Fitting a nanobody to a putative quinol monooxygenase

A methionine sits in a surface loop of this putative quinol monooxygenase from Microbacteriaceae, flanked by glycine and proline. That loop and the helix before it form most of the site our nanobody covers. Everything here comes from modeled structures, so each effect on binding is a prediction.

The target: MTYLLINKLTTQPGKRDEVTQILLTSGAAFDDQEACLMSLVSHDTNEDDVVWVQDVWTDRAAHERAMADPRMQEYVRAAIPLLAGMPEQHEIVVAGGKIPFDLG

The starting nanobody: DVQLVESGGGVVQPGGSLRLSCVASGYISDINEMGWYRQAPGKEREKVAHIVNRDYTSYADSAKGRFTISRDESKNTVYLQMNSLRPEDTAAYYCRADDFLKWEHYWGQGTLVTVSS

Both chains are numbered sequentially, without an antibody numbering scheme.

The first mutant changes nanobody Asp30 to Ser in CDR1 and Tyr56 to Leu in CDR2. Asp30 forms a salt bridge with target Arg77, while Tyr56 rests against target Gln12, Pro13 and Ala84. The pair ranks far worse than the start. The model cannot place it reliably, and either substitution could be responsible.

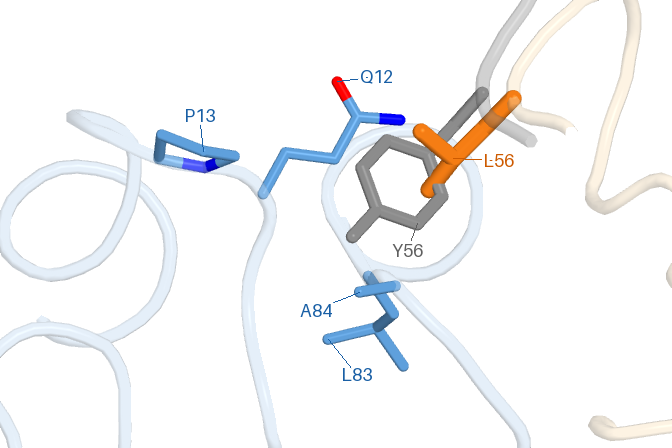
Tyr56 to Leu near Gln12, Pro13 and Ala84, with the old side chain gray, the new one orange and target residues blue. These views use one predicted model apiece and draw its polar contacts as dashes; the discussion ignores those that don't recur across predictions.

Next come Ser58 to Glu in CDR2 and Leu101 to Val in CDR3. Ser58 has no consistent target contact, and Leu101 lies against Gln73 and Val76 on the target helix. This mutant ranks better and becomes the best design so far. Glu58 grazes Ala84 and Val101 meets Gln73 and Arg77, but the credit cannot be divided.

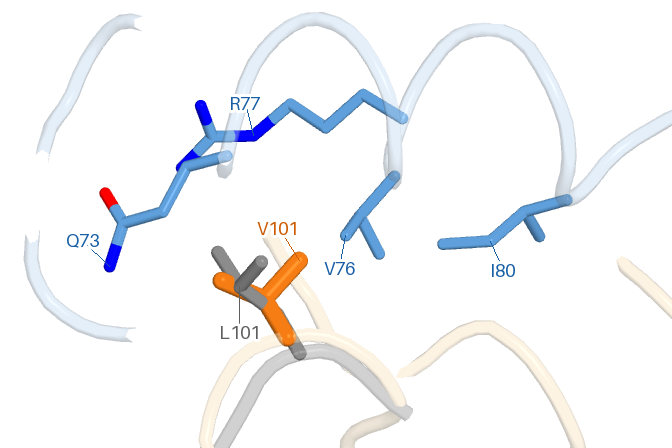
Leu101 to Val beside target Gln73, Val76 and Arg77.

Nanobody Asn32 to Asp alters a CDR1 contact with target Ile80, while Tyr56 to Gly removes the ring by Gln12, Pro13 and Ala84. Together they are far inferior by the score, and are dropped. No dependable pose emerges; a charge near nonpolar Ile80 and the missing ring are both plausible causes.

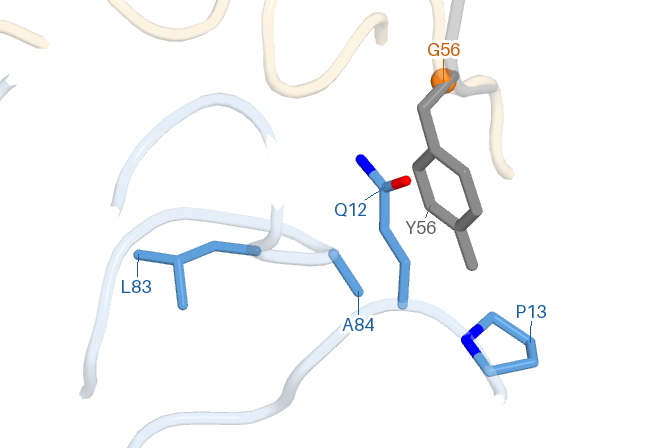
Tyr56 to Gly, overlaid on the earlier pose, near target Gln12, Pro13 and Ala84.

Val52 to Trp enlarges a CDR2 residue that only brushes target Ile80, Leu83, Ala84 and Gly85. It is predicted to strengthen binding and is carried forward. Trp52 lies against those residues and Met86, and hydrogen bonds to the backbone of Ile80 and Leu83. The indole probably fills spare room while offering its NH to exposed carbonyls. Nanobody Asn53 replaces Asn32 against Ile80, and the Asp30 salt bridge disappears.

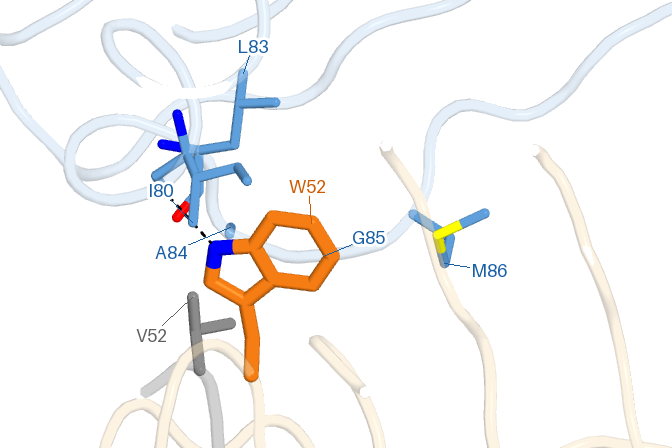
Val52 to Trp beside target Ile80 and Leu83 through Met86.

In CDR1, Glu33 to Phe replaces a residue that touches target Met86 and hydrogen bonds to its backbone. The mutant is predicted to bind far more weakly and is set aside. Phe33 still touches Met86, but cannot accept that hydrogen bond, a likely cause. Nanobody His50 also loses its bond to the Ala84 backbone.

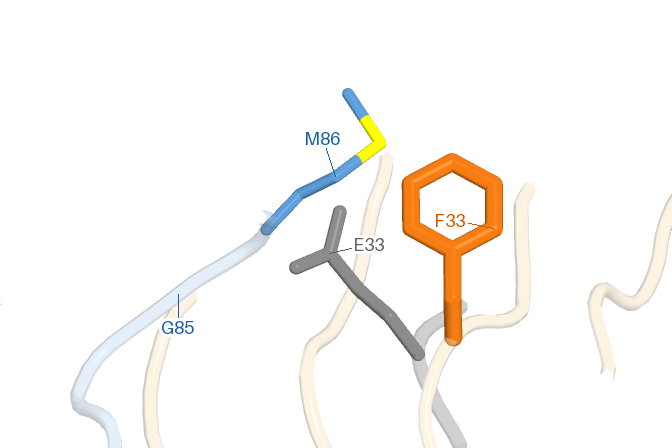
Glu33 to Phe beside target Gly85 and Met86.

Val101 to Leu restores the original residue where valine meets target Gln73 and Arg77. The ranking is about the same, so valine stays. Leucine adds Val76, while nanobody Phe100 loses Leu83. Either side chain seems to suit this spot, which hints that Glu58 contributed earlier, though the background has since changed.

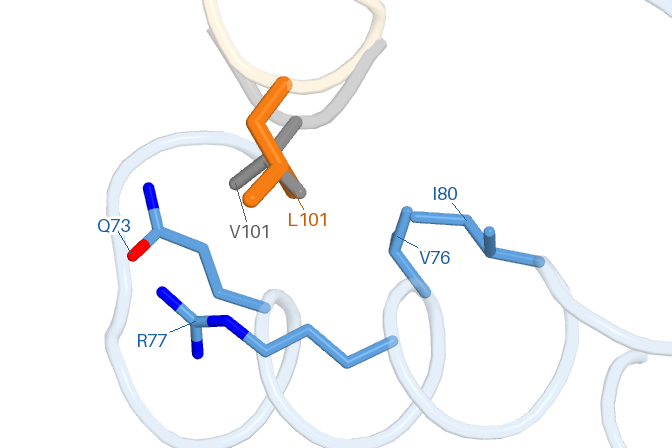
Val101 to Leu beside target Gln73, Val76 and Arg77.

Tyr56 to His puts a smaller ring where tyrosine covers target Gln12, Pro13 and Ala84. This is predicted to destabilize the complex greatly, and tyrosine stays. His56 only skims Ala84, and the His50 hydrogen bond goes too. Histidine may be too small to span the two target loops.

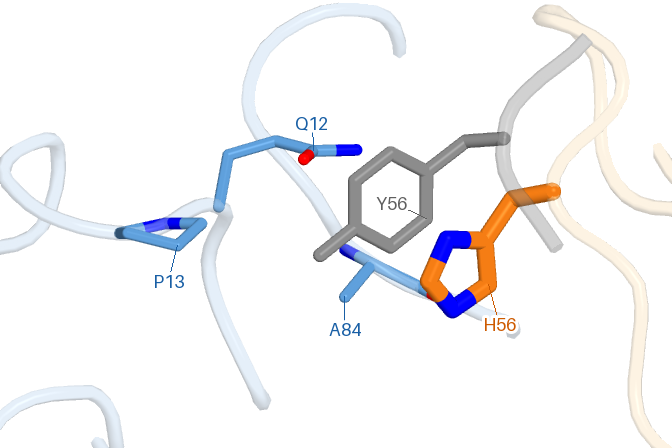
Tyr56 to His near target Gln12, Pro13 and Ala84.

Tyr56 to Asp trades the same contacts for a short, charged side chain. It ranks far below the best design so far. Asp56 just reaches target Gln12, and nanobody Glu33, His50 and Trp52 each lose a backbone hydrogen bond. The tyrosine may brace these neighbors.

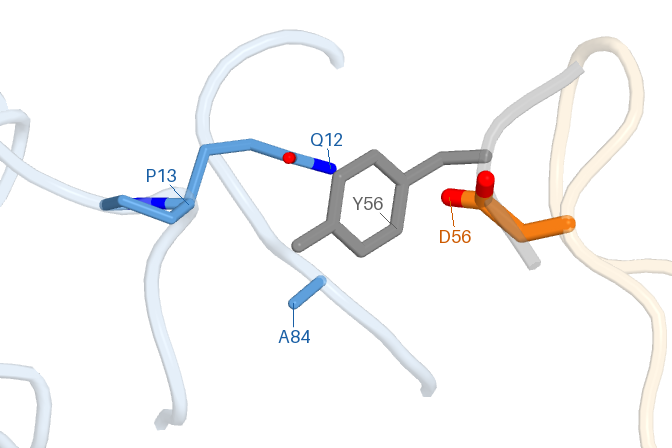
Tyr56 to Asp near target Gln12, Pro13 and Ala84.

Trp52 to Arg replaces the indole bonded to target Ile80 and Leu83. By the score, the mutant is far inferior, and the model finds no trustworthy pose. Arginine can donate hydrogen bonds too, but a flexible, charged chain probably suits this largely nonpolar surface poorly.

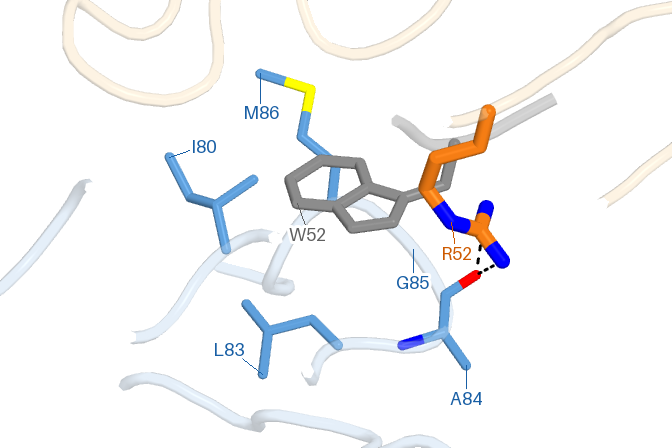
Trp52 to Arg near target Ile80 and Leu83 through Met86.

Trp52 to Phe and Tyr56 to Arg together change both rings that touch target Ala84. Binding is predicted to weaken sharply, so neither is kept. Phe52 retains the Leu83 to Met86 stretch but loses Ile80 and its hydrogen bonds, while Arg56 holds only Ala84. Either could explain the drop.

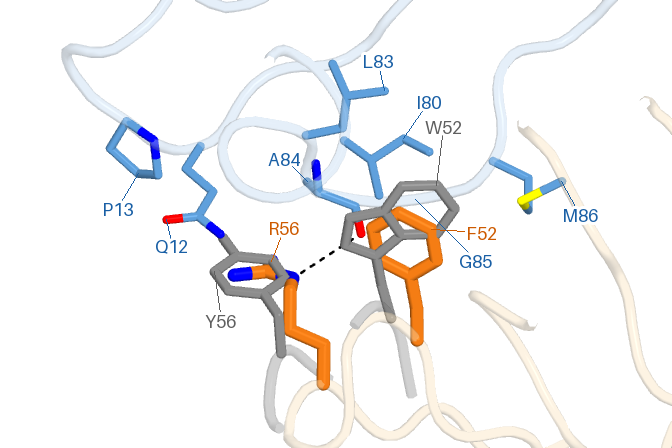
Trp52 to Phe and Tyr56 to Arg near target Gln12, Ile80, Ala84 and Met86.

Another CDR2 pair, Asn53 to Ser and Tyr56 to Asn, alters one contact with target Ile80 and those with Gln12, Pro13 and Ala84. It ranks far worse. Ser53 makes no lasting contact. Asn56 gains a hydrogen bond to the Ala84 backbone, but Glu33, His50 and Trp52 each lose one, apparently a poor exchange.

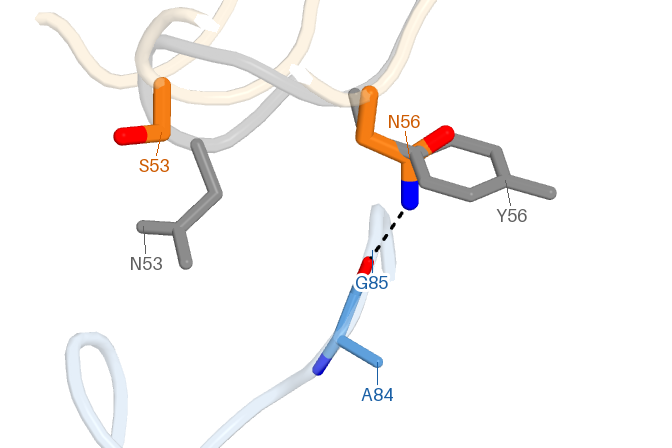
Tyr56 to Asn and Asn53 to Ser, with the old binder overlaid on the new pose, near target Ala84 and Gly85.

Tyr56 to Ser keeps a hydroxyl but removes the ring lying on target Gln12, Pro13 and Ala84. The mutant is predicted to bind much more weakly. Ser56 scarcely reaches Ala84, the nanobody shifts, and the same backbone bonds break. A hydroxyl without the ring's reach seems insufficient.

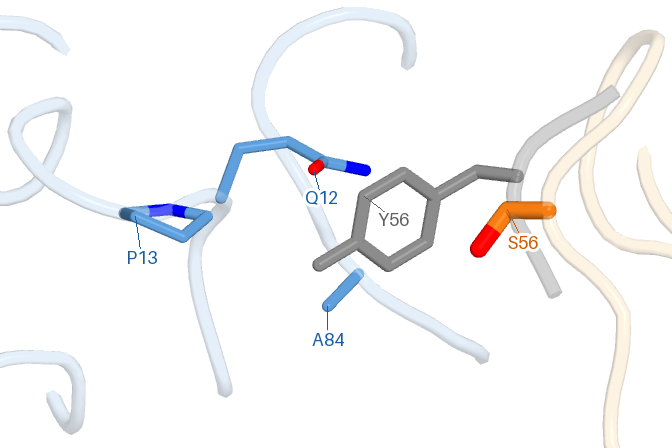
Tyr56 to Ser near target Gln12, Pro13 and Ala84.

Asn32 to Ser changes a residue now only grazing target Ile80, and Phe100 to Tyr modifies the CDR3 ring nestled among Val76, Ile80, Leu83, Met86 and Pro87. The combination ranks far worse. Ser32 still grazes Ile80, but the pose moves and Tyr100 keeps only Met86. Its hydroxyl may fit this greasy patch badly, although it is not tested alone.

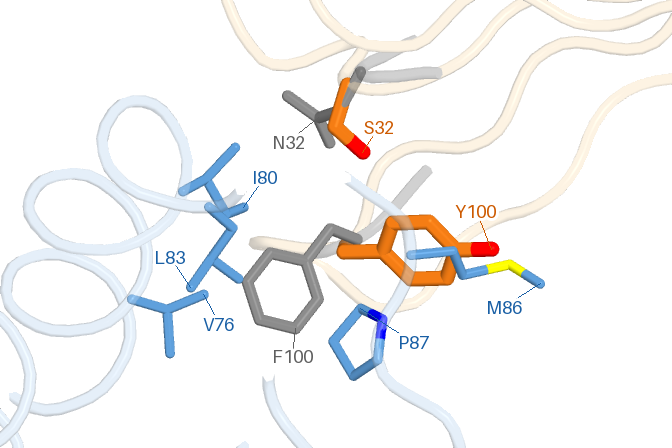
Phe100 to Tyr and Asn32 to Ser, with target Val76, Ile80, Met86 and Pro87.

Trp52 to Phe, now by itself, removes the indole that bonds to target Ile80 and Leu83. It is predicted to destabilize the complex severely. Phe52 covers Leu83 through Met86 but misses Ile80, and the Glu33 and His50 hydrogen bonds vanish. Tryptophan's size and its NH probably both matter.

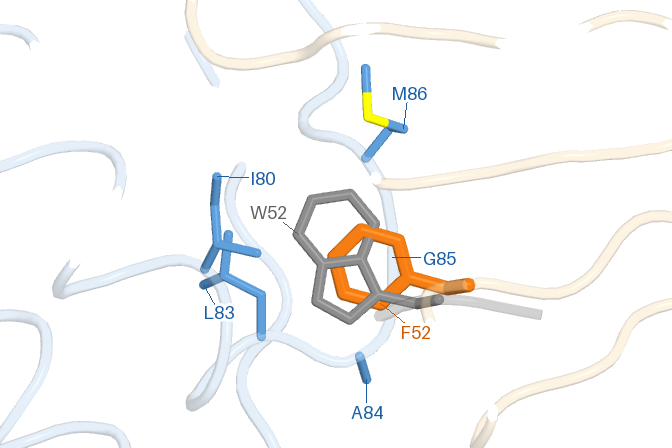
Trp52 to Phe beside target Ile80 and Leu83 through Met86.

Tyr56 to Leu also returns alone, replacing the ring on target Gln12, Pro13 and Ala84. This mutant ranks far worse, with no reliable placement. Hydrophobicity by itself apparently cannot stand in for tyrosine's long, flat shape.

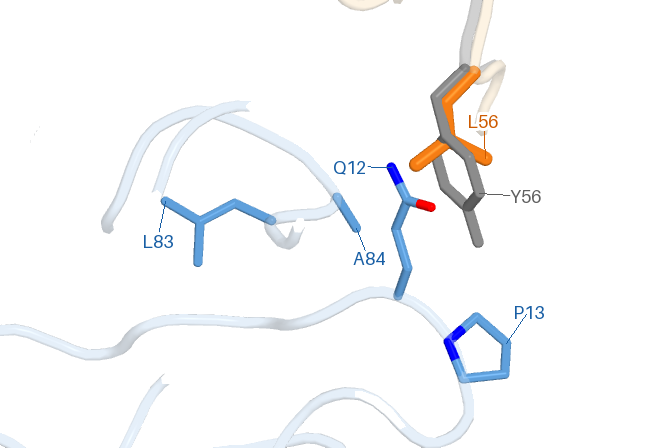
Tyr56 to Leu, overlaid on the earlier pose, near target Gln12, Pro13 and Ala84.

Phe100 to Ile puts a branched side chain in place of the ring among target Val76, Ile80, Leu83, Met86 and Pro87. It is predicted to bind more tightly and becomes the best design so far. Ile100 keeps all these partners except Leu83. The contacts do not explain the gain, though a more compact residue may settle in more easily.

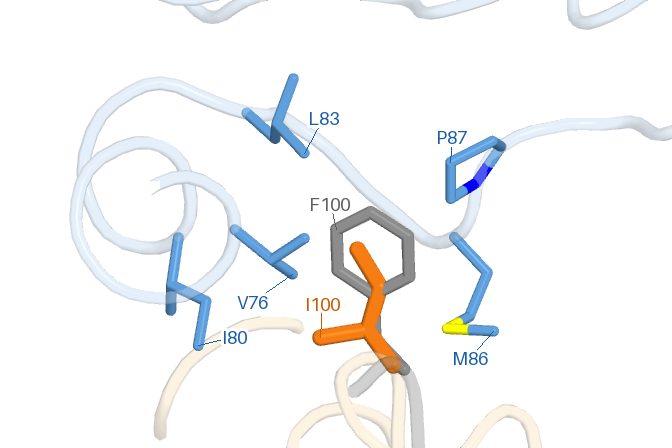
Phe100 to Ile among target Val76, Ile80, Leu83, Met86 and Pro87.

Glu33 to Asp shortens the side chain bonded to the target's Met86 backbone. The mutant ranks worse, and glutamate stays. Asp33 has the same charge but only brushes Met86, so it is probably too short to make the bond.

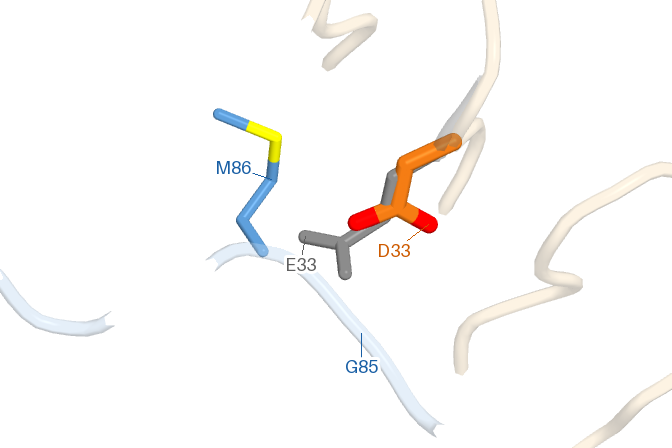
Glu33 to Asp beside target Gly85 and Met86.

Asn53 to Ala trims a contact with target Ile80, while Ile100 to Leu rearranges the side chain touching Val76, Ile80, Met86 and Pro87. The pair is far inferior by the score and is discarded. Ala53 hardly reaches Ile80 and Leu100 loses Val76. Both may loosen the hold on the helix, in unknown shares.

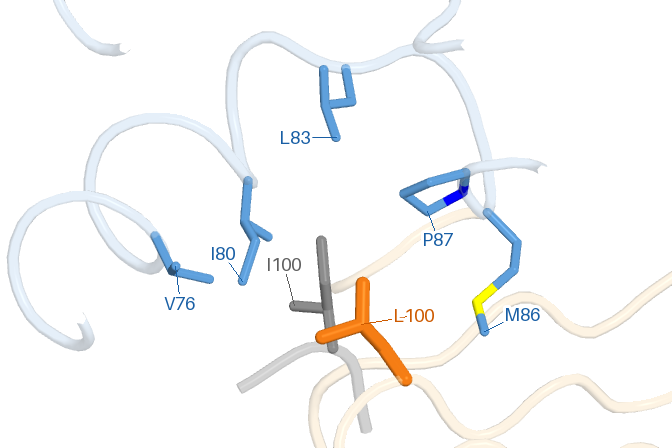
Ile100 to Leu near target Val76, Ile80, Met86 and Pro87.

Trp52 to Val puts the starting residue back against target Ile80 and Leu83 through Met86. This is predicted to weaken binding greatly. Valine makes only glancing contacts and no hydrogen bonds, and Asn53 and Ile100 lose Ile80 and Val76, respectively. The Asp30 salt bridge returns, as in several other losing mutants, but does not appear to compensate.

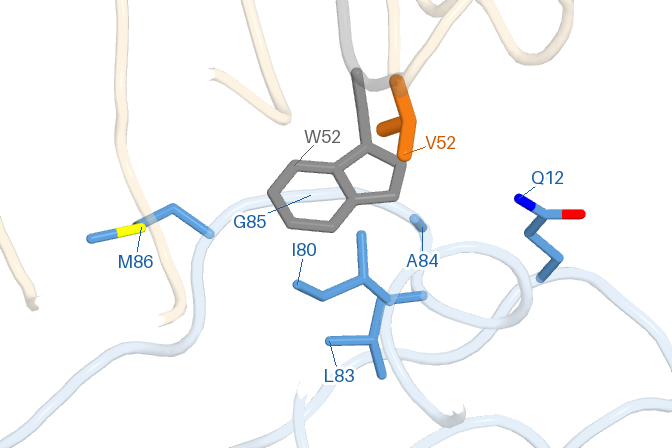
Trp52 to Val near target Ile80 and Leu83 through Met86.

The best design overall carries Val52 to Trp, Ser58 to Glu, Phe100 to Ile and Leu101 to Val. It ranks far better than the start, and its interface is modeled with confidence.

Its sequence: DVQLVESGGGVVQPGGSLRLSCVASGYISDINEMGWYRQAPGKEREKVAHIWNRDYTEYADSAKGRFTISRDESKNTVYLQMNSLRPEDTAAYYCRADDIVKWEHYWGQGTLVTVSS

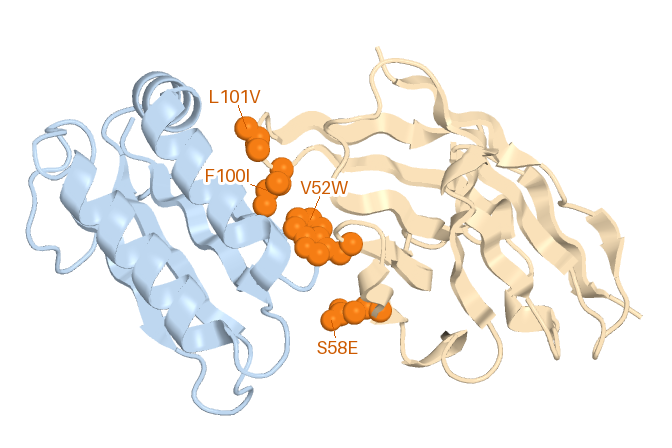
The final complex, with the target pale blue, the nanobody pale orange and the changed side chains as orange spheres.

For this target, the predictions favor a binder that covers the nonpolar surface from Ile80 to Pro87 while hydrogen bonding to its exposed backbone. On the nanobody, that means tryptophan at 52, glutamate at 33 to reach target Met86, and His50 bonded to Ala84. Tyr56 bridges target Gln12 and Ala84, and no replacement tried matches it. Position 100 does best with isoleucine, while 101 accepts valine or leucine. Nanobody Asp98 and Trp103 also touch Met86, but remain untested.

The predictions argue against shrinking or charging positions 52 and 56, shortening Glu33 or making it aromatic, and preserving the salt bridge to target Arg77 at the expense of the backbone hydrogen bonds.